User: My target is a LytTR family transcriptional regulator from a Bacteroidales bacterium. Where does my 77-residue minibinder sit on it?

Target: MYRVETNTNNQRIAVRTQTGINVLNINTIIYCKGEGRYTFIYLNNNKHIVVSKLLKDIELVLPLDIFYRIHKSYLINLDYVKELNRLKEKTITLKDDTKLKLSCRRQPMFYKKLLTKVTML

Starting binder: DPNPDKPLTLAEGEELVRLMKANGVENVSVEEKDGTIYLRHTVNGNEFVESDPGMLRHLLRHYRREYAKLQAKEAAQ

Co-folded model of the target and the binder:
Amino acid sequence: MYRVETNTNNQRIAVRTQTGINVLNINTIIYCKGEGRYTFIYLNNNKHIVVSKLLKDIELVLPLDIFYRIHKSYLINLDYVKELNRLKEKTITLKDDTKLKLSCRRQPMFYKKLLTKVTML
Amino acid sequence: DPNPDKPLTLAEGEELVRLMKANGVENVSVEEKDGTIYLRHTVNGNEFVESDPGMLRHLLRHYRREYAKLQAKEAAQ
């Protein structure tokens, strides 16, 4: 029996460190923030790690039906979206109460992807 | 910063740990071995060890900014 690991909540990613390789389940990732050539990966236990990877490179290896780039600096896990404030400047609130800016041009596809994850009442 | 890859001093490494802890980071420490600063951070049972000067200086700048935000928020209250 063999397994195909694609686009699931059980997907894992490997992070190379000075001492070896650390494996993360993607379902623990709330969001990623790019800062120059480094990316902060924020986890569901209020902890984070920092990697020497561009945000765009991390975006390429994560499943597109789960993660979405809402801003040049933010890649979020759609399963952690708590609120979308659509008034003046659009902001997304995540389960950990982090508030992130949603770029105007990214709003239509964000909304479409969010609706694949939730039922509108 | 004109030298973003300048190695941290031990004092700067100790400041980084204090700033990380002020930001709520747990299980973080710094040590010096043979003139090299090592930052150790355990997250979800995984140990992350970093000694790259550019990464460590970036983290120091990052957490200095975060601390300044905390101080500004407290002064406004």

Advisor: The site consists mostly of strands. The binder's third strand runs past target Thr17, Gln18, Thr19 and Asn22, while its second helix covers target Glu35, Tyr38, Phe40 and Val50. Every structure and outcome here is computed, with nothing measured.

User: For the first trial, is the binder mutation Glu50Met an upgrade?

Advisor: No, a predicted downgrade. Glu50, on the binder's third strand, hydrogen-bonds to target Gln18. Methionine lacks the carboxylate, which may matter in this design, but the variant has no reliable pose to inspect.

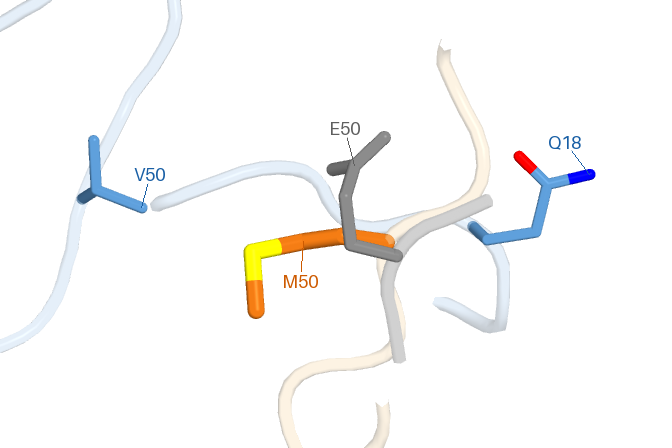
Glu50Met, with the old side chain gray, the new one orange, and target Gln18 and Val50 blue. Dashes in these pictures mark polar contacts in a single prediction; only those that persist from model to model count as bonds in the text.

User: Does Glu47Ala reduce affinity?

Advisor: Yes, predicted affinity falls sharply. Binder Glu47, on the same strand, makes a backbone hydrogen bond to target Asn22. Alanine could in principle keep it, so that contact doesn't explain the drop, and the variant's placement is uncertain.

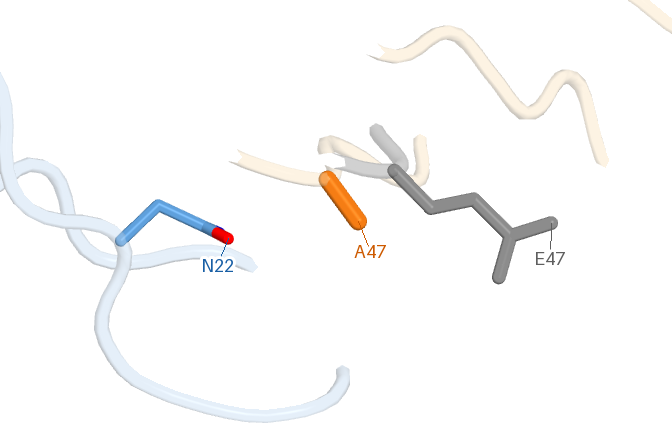
Glu47Ala beside target Asn22.

User: Does Glu47Pro + His62Glu make a better or a worse binder?

Advisor: A far worse one, by prediction, with no dependable pose. Proline lacks a backbone NH and could disrupt the bond to target Asn22. Binder His62, on the second helix, hydrogen-bonds to target Glu35 and rests against Phe40, so glutamate there might be repelled. Either mutation could be responsible.

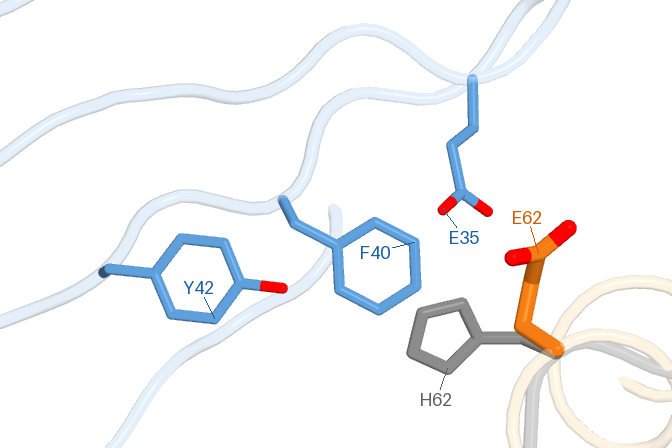
His62Glu overlaid on the earlier pose, with target Glu35, Phe40 and Tyr42.

User: Does Glu50Lys + Asp52His give better affinity than the best design so far?

Advisor: No, poorer computed affinity. Lysine reverses the charge of the residue bonded to target Gln18, while binder Asp52, in a loop, only grazes target Gln18 and Tyr38. The new contacts are uncertain, and the two effects can't be separated.

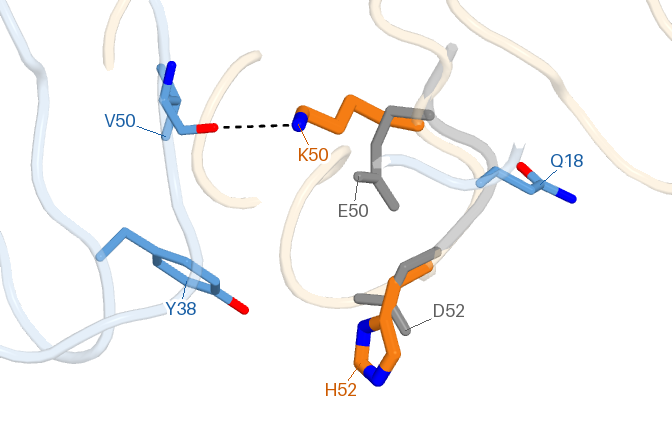
Glu50Lys + Asp52His near target Gln18, Tyr38 and Val50.

User: How does Asn44Asp + His62Arg look for binding?

Advisor: Very poor: predicted binding deteriorates greatly, and no clear pose emerges. Binder Asn44, in a loop, hydrogen-bonds to target Asn45, and aspartate lacks its donor group. Arginine could pair with target Glu35 but may fit against Phe40 less well than histidine. Neither can be singled out.

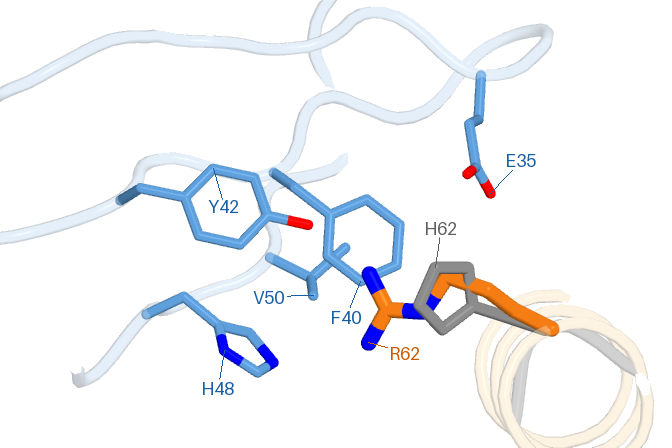
His62Arg overlaid on the earlier pose, with target Glu35, Phe40 and their neighbors.

User: Does Asn44His lose or gain affinity?

Advisor: It loses a great deal of predicted affinity. The bulkier ring may fail to reproduce asparagine's hydrogen bond to target Asn45, though there is no trustworthy pose to confirm that.

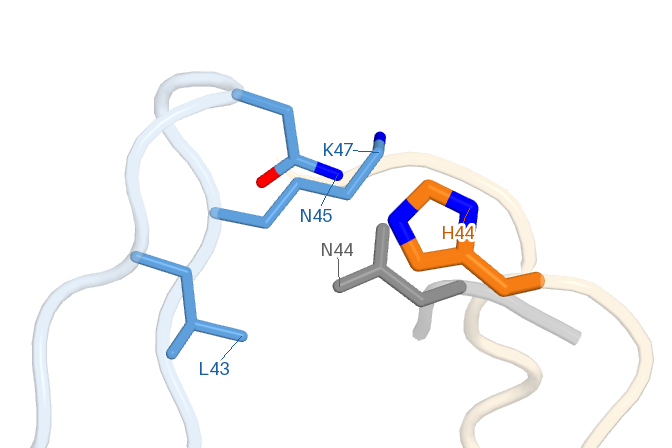
Asn44His overlaid on the earlier pose, with target Leu43, Asn45 and Lys47.

User: Is Ser51Gly an upgrade?

Advisor: No, more of a predicted sidegrade, so it isn't kept. Serine and glycine both just brush target Gln18 from this binder loop, suggesting the hydroxyl adds little here.

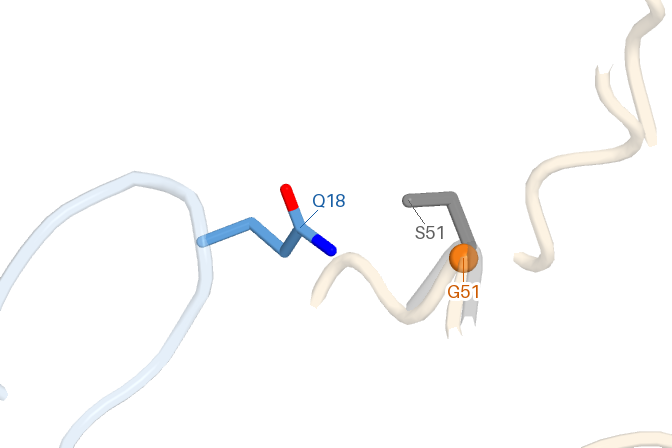
Ser51Gly beside target Gln18.

User: Does His58Phe reduce affinity?

Advisor: No, predicted affinity increases, making this the best design so far. On the binder's second helix, histidine hydrogen-bonds to target Glu35 and lies against it and Tyr38. Phenylalanine gives up the bond, keeps the packing and also reaches target Phe40. A nonpolar ring plausibly suits this aromatic patch.

Elsewhere, binder Phe48 gains contact with target Val15, binder Leu59 leaves target Phe40, and binder His62 loses its bond to target Glu35.

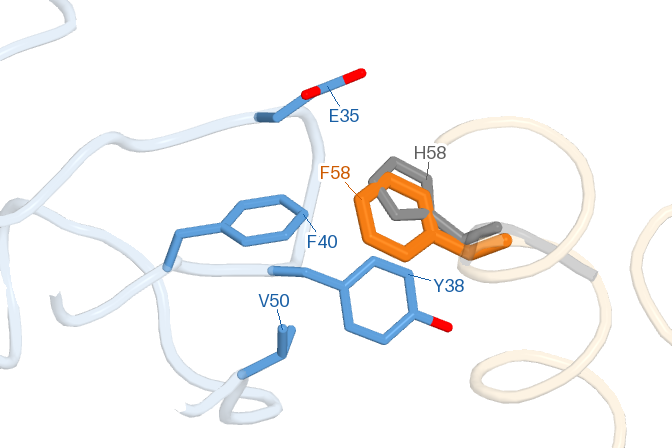
His58Phe among target Glu35, Tyr38, Phe40 and Val50.

User: Does adding Glu50Tyr make a better or a worse binder?

Advisor: Neither; predicted binding stays comparable, and glutamate remains. In this design binder Glu50 only skims target Gln18, so there may be little to lose. Tyrosine hydrogen-bonds to the backbone of target Val50, while binder Asn46 loses its packing against target Asn22.

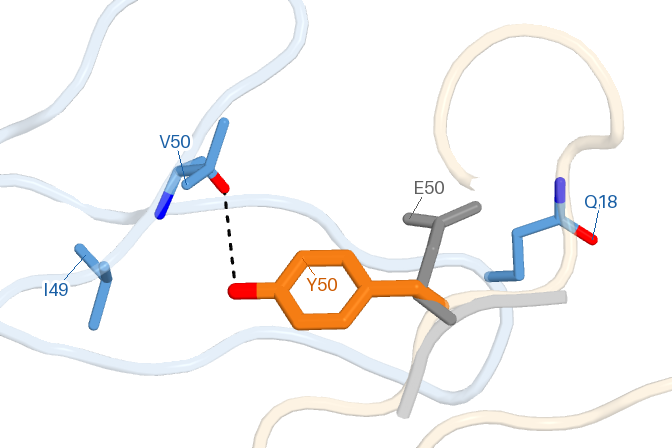
Glu50Tyr with target Gln18, Ile49 and Val50.

User: Does Asp5Glu + Glu47Pro give better affinity than the best design so far?

Advisor: No, far poorer predicted affinity, with an unresolved pose. Binder Asp5, in a loop, forms a salt bridge with target Arg37, and glutamate keeps that charge. Proline may again disturb the strand at target Asn22, but this pair doesn't isolate it.

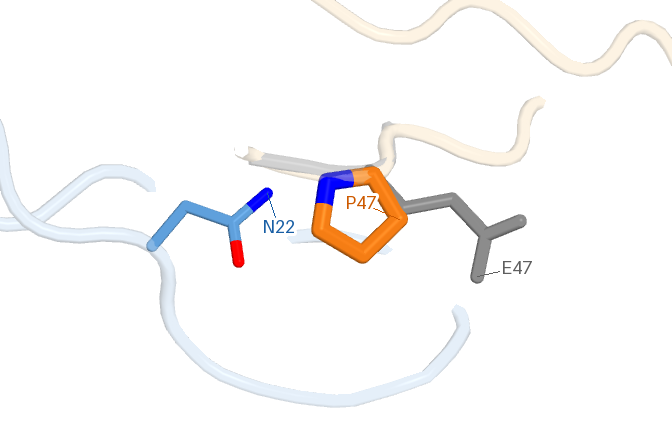
Glu47Pro beside target Asn22.

User: How does Glu50Leu look for binding?

Advisor: Unremarkable, with modelled binding about unchanged, so it is set aside. A faint contact with target Gln18 gives way to a faint one with target Val50, and binder Leu59 returns to target Phe40.

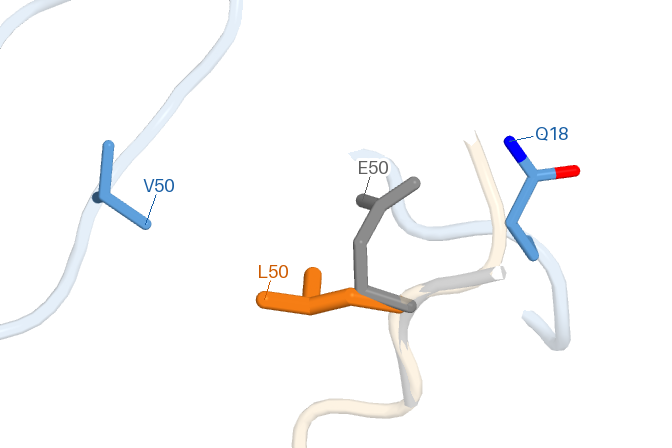
Glu50Leu near target Gln18 and Val50.

User: Does Phe48Trp lose or gain affinity?

Advisor: It gains a great deal of predicted affinity and becomes the best design so far. From the binder's third strand, both rings press against target Val15, Thr17, Asn22 and Ile49. The unchanged partners don't explain the gain, but the larger indole may cover this partly hydrophobic surface more fully.

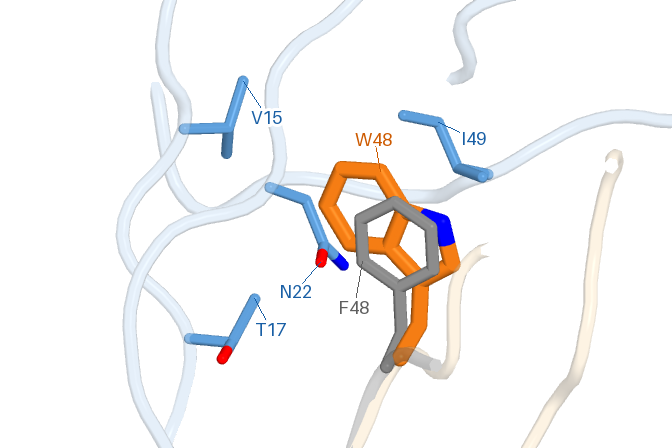
Phe48Trp among target Val15, Thr17, Asn22 and Ile49.

User: Is Ser51Asn an upgrade?

Advisor: No, a computed sidegrade, and serine stays. Binder Ser51 now hydrogen-bonds to target Gln18. Asparagine does too and adds packing there, but binder Val49 loses its backbone bond with that residue, perhaps cancelling the benefit.

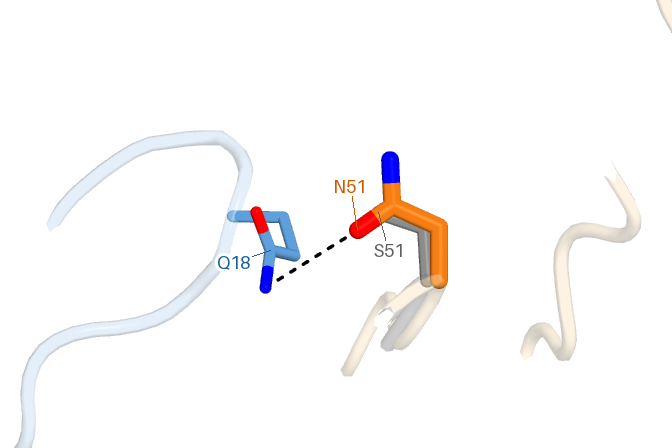
Ser51Asn beside target Gln18.

User: Does Asp5Asn + Phe58Tyr reduce affinity?

Advisor: Yes, expected affinity drops steeply, and the binder can't be placed with confidence. Asparagine removes the charge that pairs with target Arg37. Tyrosine adds a hydroxyl that may be hard to accommodate where the ring meets target Glu35, Tyr38 and Phe40. Either or both could cause the loss.

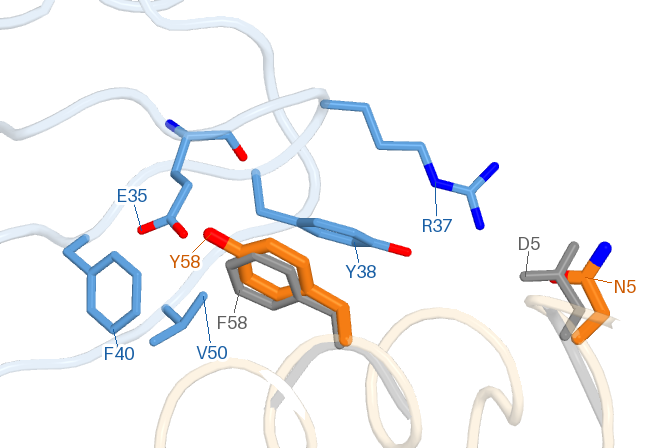
Asp5Asn + Phe58Tyr overlaid on the earlier pose, with target Glu35, Arg37, Tyr38 and Phe40.

User: Does Val25Thr + Trp48Tyr make a better or a worse binder?

Advisor: Neither; it is predicted to be comparable and isn't carried forward. Binder position 25, in a loop, hardly reaches target His48 with either side chain. Tyrosine keeps tryptophan's contacts with target Val15, Thr17, Asn22 and Ile49, so it seems a workable substitute, at least in this pairing.

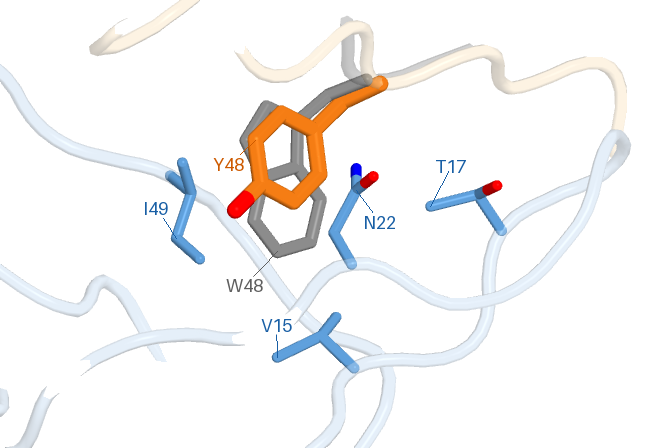
Trp48Tyr among target Val15, Thr17, Asn22 and Ile49.

User: Does Asn46Gln + Glu50Tyr give better affinity than the best design so far?

Advisor: Yes, better predicted affinity, and both third-strand mutations are kept. Glutamine, like asparagine, lies against target Asn22 and hydrogen-bonds to the backbone of target Val23. Tyrosine trades a marginal contact with target Gln18 for packing against target Val50 and a bond to its backbone. Binder Leu59 regains target Phe40, while binder Val49 loses its backbone bond to target Gln18.

Glu50Tyr alone is neutral on the earlier Phe48 binder, so the gain could reflect glutamine, the combination or the changed background.

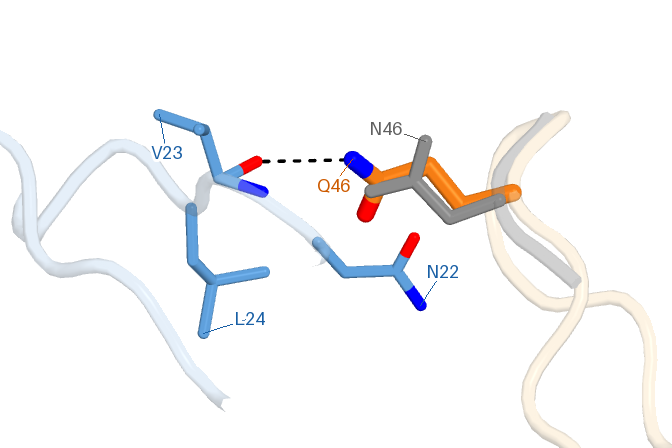
Asn46Gln with target Asn22, Val23 and Leu24.

User: Which design is best overall?

Advisor: The one carrying Asn46Gln + Phe48Trp + Glu50Tyr + His58Phe. It is predicted to bind far better than the start, with a confidently modelled interface.

Final binder: DPNPDKPLTLAEGEELVRLMKANGVENVSVEEKDGTIYLRHTVNGQEWVYSDPGMLRFLLRHYRREYAKLQAKEAAQ

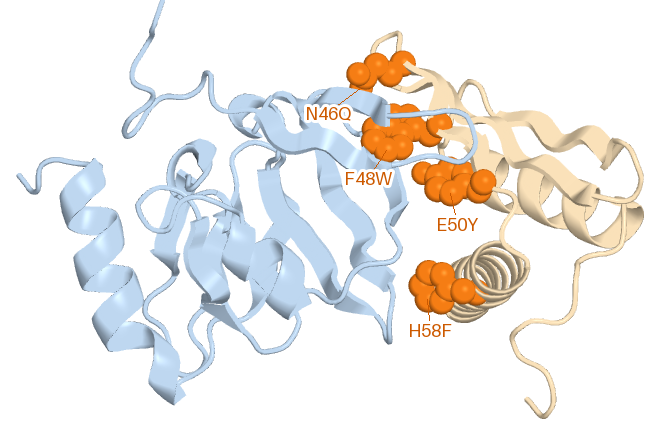
The final complex, with the target pale blue, the binder pale orange and the mutated side chains as orange spheres.

User: What does this target want from a binder?

Advisor: The predictions favor aromatic packing on two patches. At binder position 48 they favor tryptophan, or possibly tyrosine, over target Val15, Thr17, Asn22 and Ile49. At binder position 58 they favor phenylalanine against target Tyr38 and Phe40, with binder Met55 and Leu59 extending the nonpolar contact to target Val50. Binder Gln46 and Tyr50 are favored together, each bonding to target backbone.

Around these, binder Asp5, Glu26 and Arg65 form salt bridges with target Arg37, Lys47 and Glu35 respectively, though no trial isolates their value. Binder position 51 tolerates glycine or asparagine.

In the binder, the predictions argue against alanine at 47, histidine at 44 and, on the starting design, methionine at 50. Proline at 47, charged residues at 62, Asn44Asp, Glu50Lys + Asp52His and Asp5Asn + Phe58Tyr also deserve caution, although that evidence comes only from paired mutations.